# A minibinder against the helix and strand face of a MarR regulator

The binder covered a surface made of a helix rich in lysine and arginine, a pair of strands and the loop joining them. That surface belongs to a MarR family DNA-binding transcriptional regulator from Lutimaribacter, and the binder was an 86-residue minibinder.

Target sequence: MPGMRDKDTGISDGVHPPIRSIRDALSFRIARMAAINERAGGIYFQTELGLRLNEWRVLGLVAASGTAAFSDIRDQLLIDKGQLSRVVRTLVDRGLLESRPSETDARQITLALTADGRALHDRAIGFTAERNDSMVSVLSAAECRQLHDMLDRLIRHNEQLLAQKEGK

Starting design: RRLTDEEERQRILAFILGAASDDPEADLRARAREIFDETEGRGPEAQYDALEAELERDDEDDEDLRAFRELLLVTLRWQKARWRAQ

Structure prediction before any mutation:
Amino acid sequence: MPGMRDKDTGISDGVHPPIRSIRDALSFRIARMAAINERAGGIYFQTELGLRLNEWRVLGLVAASGTAAFSDIRDQLLIDKGQLSRVVRTLVDRGLLESRPSETDARQITLALTADGRALHDRAIGFTAERNDSMVSVLSAAECRQLHDMLDRLIRHNEQLLAQKEGK
Amino acid sequence: RRLTDEEERQRILAFILGAASDDPEADLRARAREIFDETEGRGPEAQYDALEAELERDDEDDEDLRAFRELLLVTLRWQKARWRAQ
Repeated sequence: MPGMRDKDTGISDGVHPPIRSIRDALSFRIARMAAINERAGGIYFQTELGLRLNEWRVLGLVAASGTAAFSDIRDQLLIDKGQLSRVVRTLVDRGLLESRPSETDARQITLALTADGRALHDRAIGFTAERNDSMVSVLSAAECRQLHDMLDRLIRHNEQLLAQKEGK
Repeated sequence: RRLTDEEERQRILAFILGAASDDPEADLRARAREIFDETEGRGPEAQYDALEAELERDDEDDEDLRAFRELLLVTLRWQKARWRAQ
């Protein structure tokens, strides 16, 4: 009886197929697409720029923020401290990043691009754009915009769920 | 306004203790506190030198911890250079 408002919304799970196998889950499809992209992207960036994929990701995240806290990058990439330390040291050794104590939280490491890091980033973003165009070429421009919006909404929602589960 | 010598010493300690916060880094945290106490009255230069020597020790077998110690060393050297220039 109750829940007339639920019936009024008419939103049913009818557009969500039942899960009878791991392959039915949206999460599995997302993971497979990510794994394909990891393999293809890794080959491309290594061959064209001499960068491993996580090196590009760190460089790109620092570029996007101007400066970035080490812990924020670790959290965004969901990799452990040791793994990130190795990536950052490689980039510092190559003269692409600079590592400093944070001015706002003395307990944190802050990362910034060098001039050479900015130059490499600007070349790499062009390759990223080319790969992105190829990856989505089977979709219309409208479909791409809708997909970005849907992914952003899913990411925000699931980040909140993760935070609740980790006691935040 | 420029930090006093003791304010800079406190900042150096806070950086190491905060950056090296995980369990495998407990020995480094203990050393950082010892170095802070041992350099009392000698200014931040002595503290930086002792920490750099500690981080340069080649006795860590775990590659992840070694990479992190090397990152701390580079970061500490940057801060030392900036402090000297102010």

All structures here were computed, and every verdict on binding came from a prediction rather than a measurement. Each candidate was made from the working design, the best so far, and compared with it. Mutations always refer to the binder.

## Helix 4 against the target's basic helix

The first candidate, D64F, made the modelled interaction much weaker. In the binder's helix 4, Asp64 had lain against the target's Gly82 and formed a salt bridge with its Arg86, despite the like charge of the target's Asp80 nearby. Phenylalanine could not be placed reliably; losing the charge and adding bulk were both plausible causes.

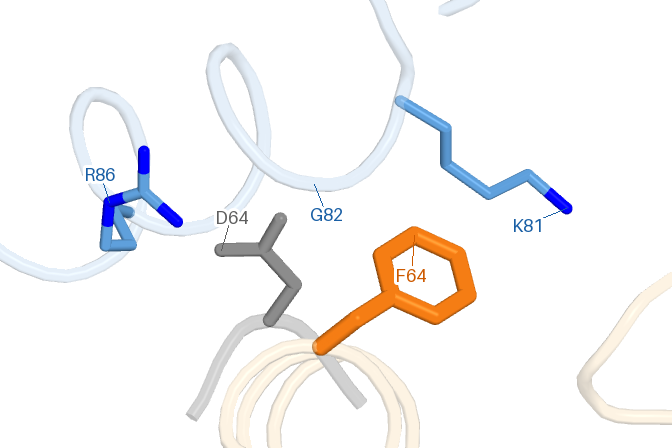
D64F overlaid on the earlier pose near Lys81, Gly82 and Arg86, with the old side chain gray, the new one orange and target residues blue. Only one of the repeated predictions is pictured each time, with dashes for its possible hydrogen bonds; the text follows the consensus of the predictions, so the two can differ.

With D64Y and L71M together, binding was far less likely by the model. Leu71, also in helix 4, had nestled against the target's Phe70, Val88 and Ile109. No dependable pose emerged, and a second aromatic ring at position 64 could have been enough to explain that, so methionine's effect remained unknown.

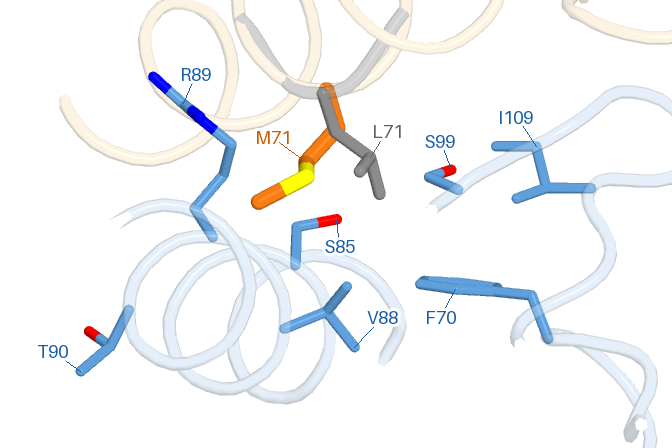
L71M overlaid on the earlier pose, among target residues including Phe70, Val88 and Ile109.

L71Q alone sharply weakened the predicted interaction. The binder again had no trustworthy placement, probably because a polar amide suited those three hydrophobic neighbours poorly.

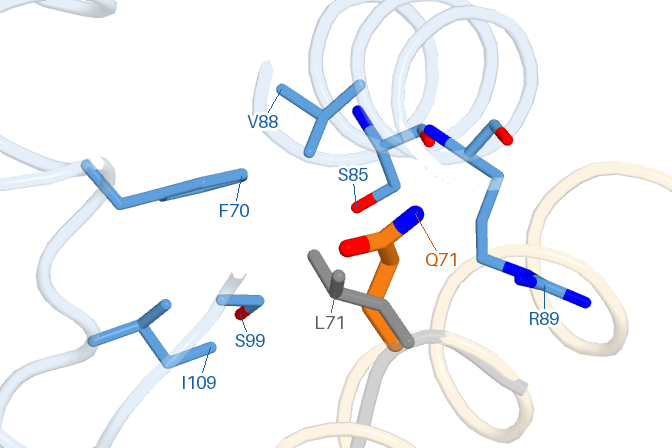
L71Q overlaid on the earlier pose, near the target's Phe70, Val88 and Ile109.

F68D left the binder less likely to bind, by the model. Phe68 in helix 4 had rested on the target's Lys81 and Ser85. Aspartate still touched the lysine and hydrogen-bonded to the serine, but the binder's Glu25 lost its salt bridge to Lys81. The new bond apparently did not replace what the ring had provided, and the starting sequence remained the working design.

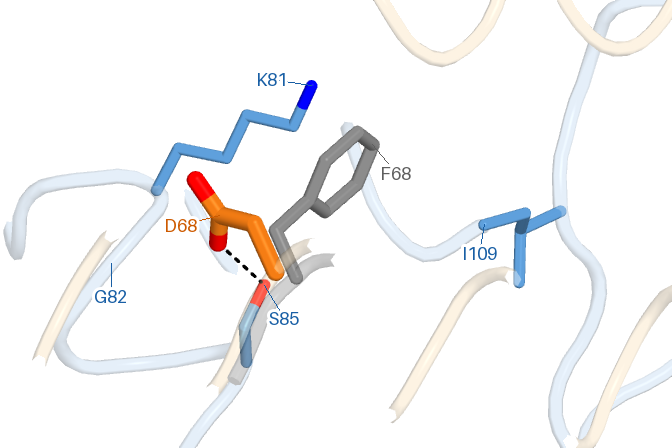
F68D beside the target's Lys81, Gly82, Ser85 and Ile109.

## The margins of the interface

R11N strengthened the modelled interaction. Arg11 in helix 1 had only grazed the target's Ala106, and asparagine made no lasting contact. Removing a positive charge near a basic surface may have helped, though the contacts offered no explanation. The mutation entered the working design.

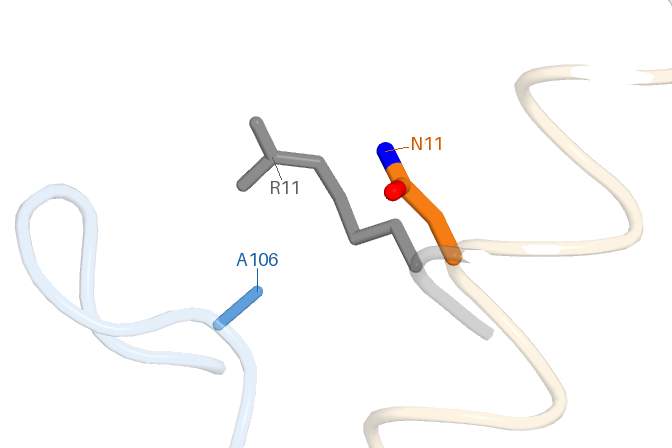
R11N near the target's Ala106.

The pair Q10E and A81R raised the predicted likelihood of binding. Neither position, in helices 1 and 4 respectively, touched the target consistently before or after, and the binder's Ala19 lost its backbone hydrogen bond to the target's Lys81. The contacts did not account for the gain. Both mutations were carried forward.

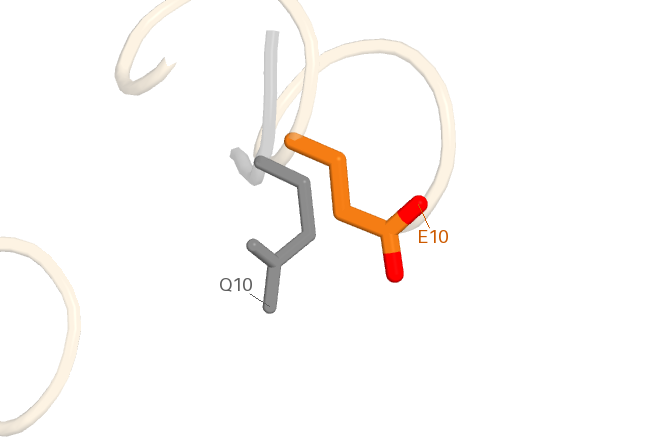
Q10E, with no target residue close enough to be drawn.

## Around the target's Lys81 and Pro101

A candidate combining D22E, Q79M and W83Y gave a weaker modelled interaction. Asp22, in a binder loop, had formed a salt bridge with the target's Lys81; the longer glutamate paired with the target's Arg74 instead, while still touching Lys81. In helix 4, methionine kept Gln79's contact with the target's Pro101, and position 83 stayed off the interface. The binder's Phe15 also lost contact with Ala106 in the target's loop. No single mutation could be blamed.

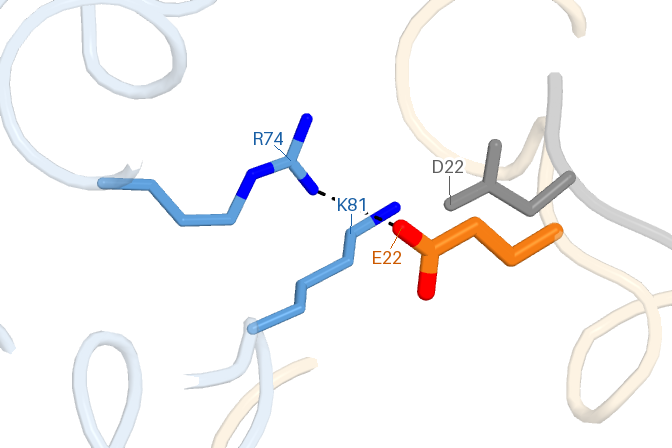
D22E with the target's Arg74 and Lys81.

After Q79E, the model rated binding much less likely. Glutamine had lain against the target's Pro101, whereas the similarly shaped glutamate yielded no reliable complex. This suggested that negative charge was unwelcome beside the proline.

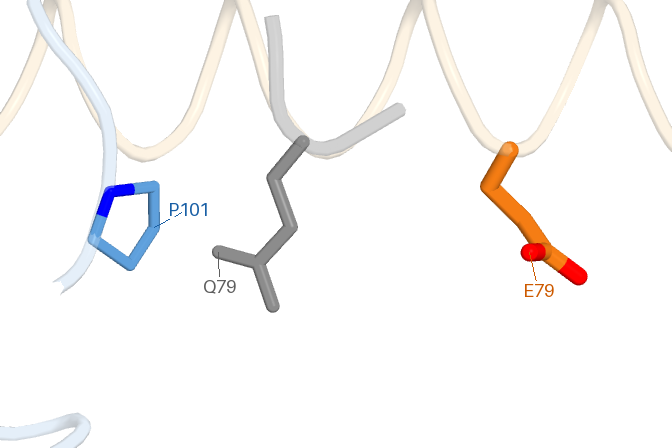
Q79E overlaid on the earlier pose, next to the target's Pro101.

E63D with F68V weakened the predicted interaction. Both acids at position 63 of helix 4 merely brushed the target's Arg86. In the working design, Phe68 reached the target's Lys81 and Ile109, but valine reached only Lys81. The shorter reach was a plausible cause, although the mutations were not separated.

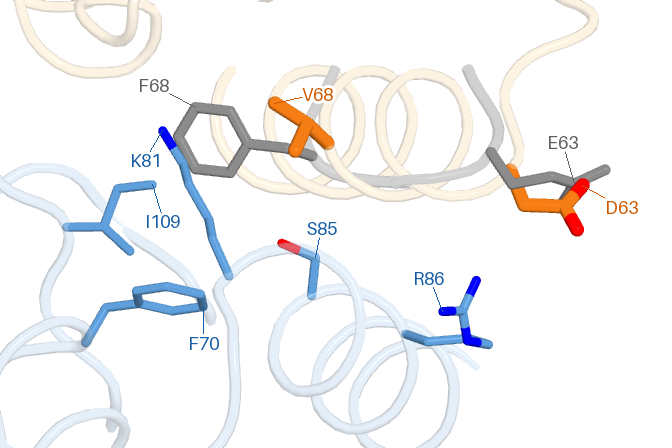
F68V and E63D near target residues including Lys81, Arg86 and Ile109.

The modelled interaction became far weaker with G18Q, D22Y and E63Y. Gly18 in helix 1 had just skimmed the target's Arg107. Together the mutations added bulk and removed two acids facing basic residues, including the Asp22 partner of the target's Lys81. No convincing pose remained to distinguish these effects.

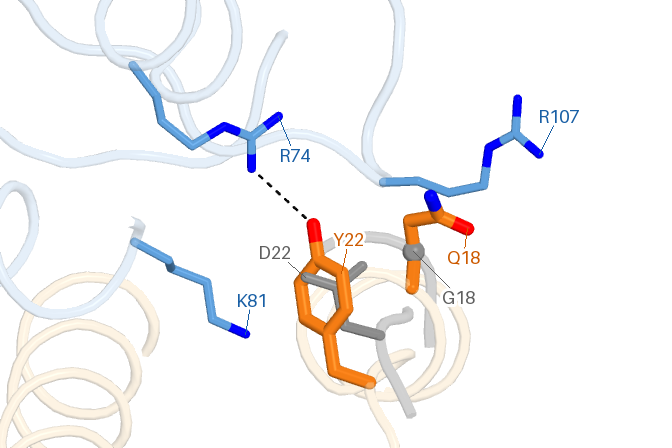
D22Y and G18Q near the target's Arg74, Lys81 and Arg107.

## Helices 1 and 4 along the target's loop and basic helix

A19Y and Q79M made binding far less likely, by the model. Ala19 in helix 1 had packed against the target's Ile109 and shared a backbone hydrogen bond with its Arg107. Tyrosine lost both and only grazed Arg107, while the binder's Phe15 came away from the target's Pro101 and Ala106. Met79 still touched Pro101, so crowding by tyrosine seemed the likelier cause.

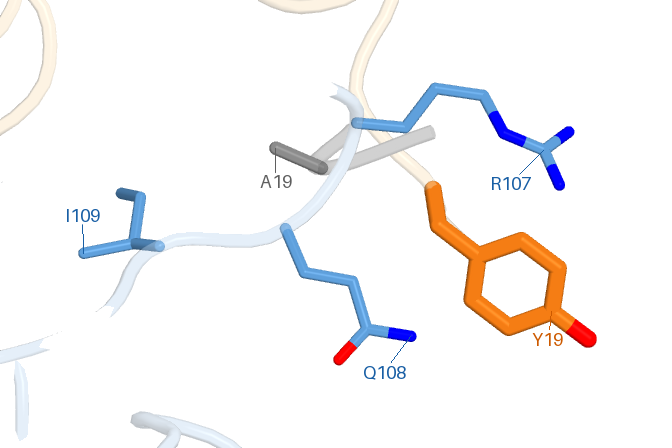
A19Y beside the target's Arg107, Gln108 and Ile109.

Combining D22N, F68G and R82Y brought a large drop in predicted binding. Asparagine lost the salt bridge to the target's Lys81, and glycine gave up the ring's contacts with Lys81 and Ile109. Tyrosine in helix 4 abandoned the salt bridge from the binder's Arg82 to the target's Glu103. Any of these losses could have contributed, as could glycine's tendency to loosen a helix.

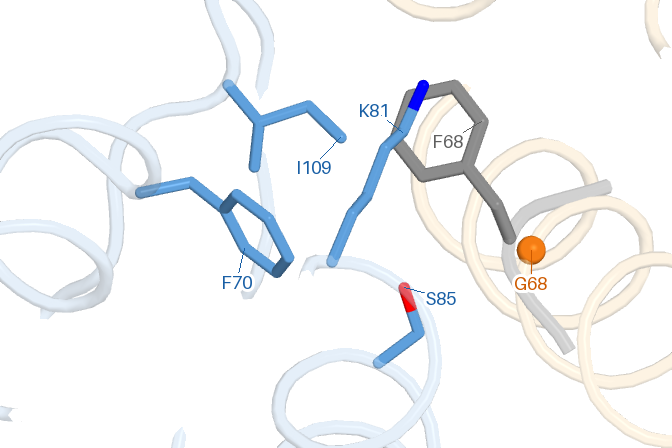
F68G near the target's Phe70, Lys81, Ser85 and Ile109.

For G18E with E70R, the modelled interaction was much weaker. The binder's Glu70 in helix 4 had formed a salt bridge with the target's Arg89, and arginine set two positive charges side by side. Glu18 packed against the target's Arg107, but the backbone bond from the binder's Ala19 to that residue disappeared. Repulsion and a disturbed helix 1 may both have mattered.

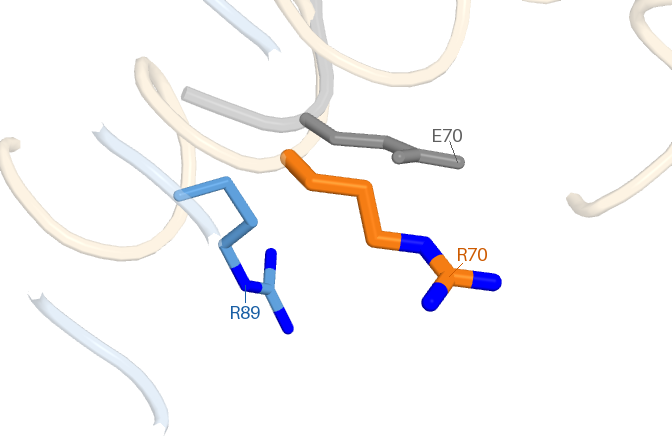
E70R facing the target's Arg89.

F15W and G18S greatly lowered the predicted chance of binding. Phe15 in helix 1 had touched the target's Pro101, Ala106 and Ile109. Tryptophan retained only Pro101 of these, while hydrogen-bonding to the backbone of the target's Gln108; serine bonded to that of Arg107. The new bonds were evidently not enough, perhaps because two larger residues fitted the loop poorly.

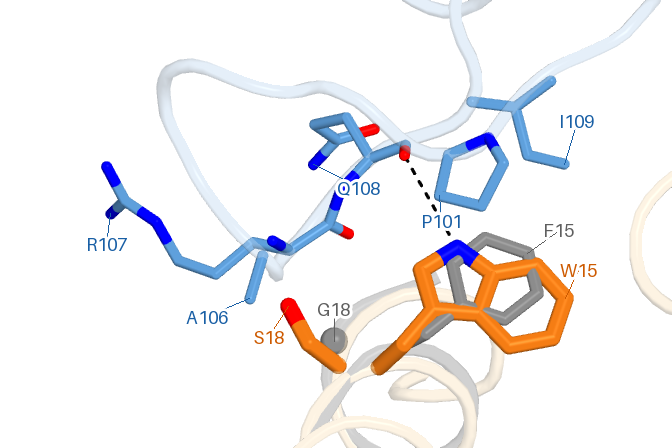
F15W and G18S along the target's Pro101, Ala106, Arg107, Gln108 and Ile109.

The candidate carrying E63K and F68M was much less likely to bind, according to the model. Lysine lost the faint contact with the target's Arg86 and brought positive charge toward a basic patch. Methionine, like valine, touched the target's Lys81 but missed Ile109. Either change could have been responsible.

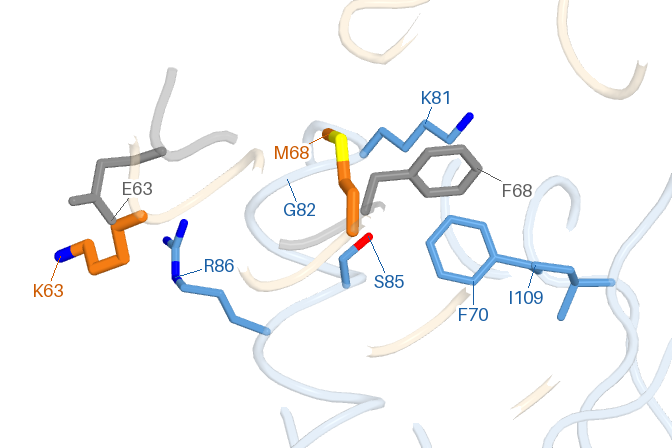
F68M and E63K near target residues including Lys81, Arg86 and Ile109.

E70R, V74A and W78R, all in helix 4, severely weakened the modelled interaction. The binder's Glu70 and Val74 had met the target's Arg89, and Trp78 had covered its Arg100 and Pro101. No reliable pose was found, consistent with lost packing and two new arginines facing the target's own.

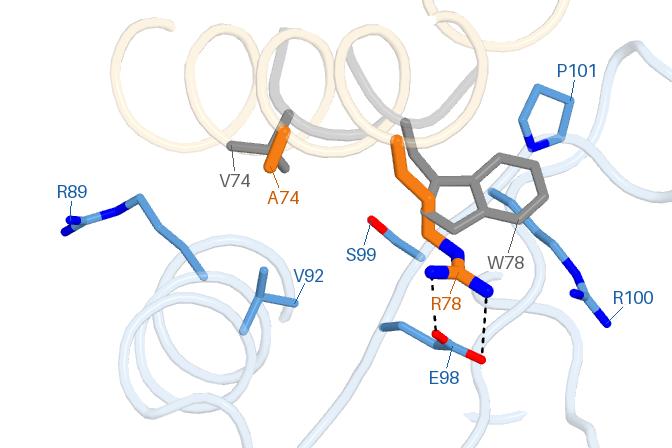
W78R and V74A near target residues including Arg89, Arg100 and Pro101.

F15L, A30E and K80R made the modelled interaction stronger. Leucine exchanged the ring's packing for a backbone hydrogen bond with the target's Ala106, which the binder's Asn11 and Ala14 now also touched. The binder's Ala19 regained its bond to the target's Lys81, though Leu71 lost contact with Ile109. Positions 30 and 80, in helices 2 and 4, stayed clear of the target. A smaller residue may have let helix 1 settle against the loop, but F15L was never tested alone. All three mutations were kept.

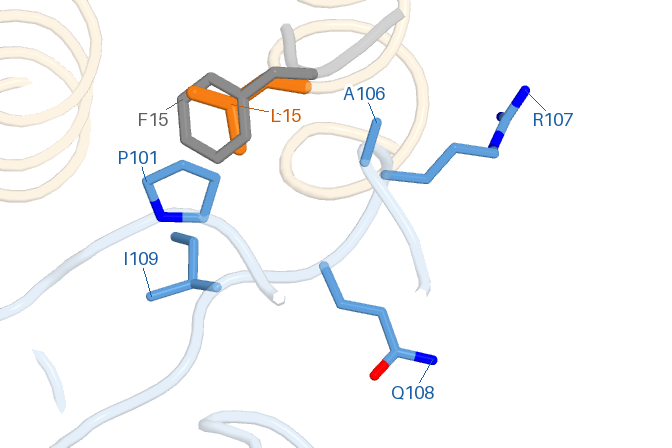
F15L beside the target's Pro101, Ala106, Arg107, Gln108 and Ile109.

## What this surface asks of a binder

The best design overall carried Q10E, R11N, F15L, A30E, K80R and A81R. It had a confidently modelled interface and was predicted to be far more likely to bind than the start.

Final design: RRLTDEEERENILALILGAASDDPEADLRERAREIFDETEGRGPEAQYDALEAELERDDEDDEDLRAFRELLLVTLRWQRRRWRAQ

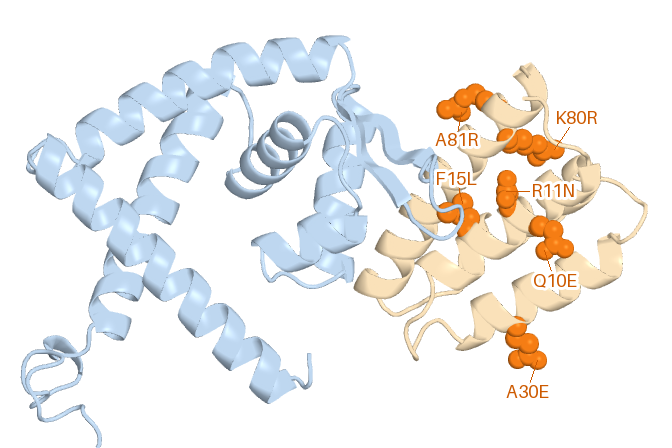
The final complex, with the target pale blue, the binder pale orange and the side chains that differ from the start as orange spheres.

The predictions favored keeping acids at binder positions 22, 25, 64 and 70, opposite the target's Lys81, Arg86 and Arg89. Between these salt bridges, they favored the hydrophobic Leu71 against the target's Phe70 and Val88, and Phe68 spanning its Lys81 and Ile109. At the target's strands, the binder's Thr75 hydrogen-bonded to Ser99, while Trp78 and a neutral Gln79 covered Pro101.

Along the target's loop, the predictions favored leucine at binder position 15 and small residues at 18 and 19, with backbone bonds to the target's Ala106 and Arg107. That preference rested on combined mutations. They disfavored bulk along this stretch, aromatic rings at 64, a polar side chain at 71, negative charge at 79 and positive charge facing the target's arginines.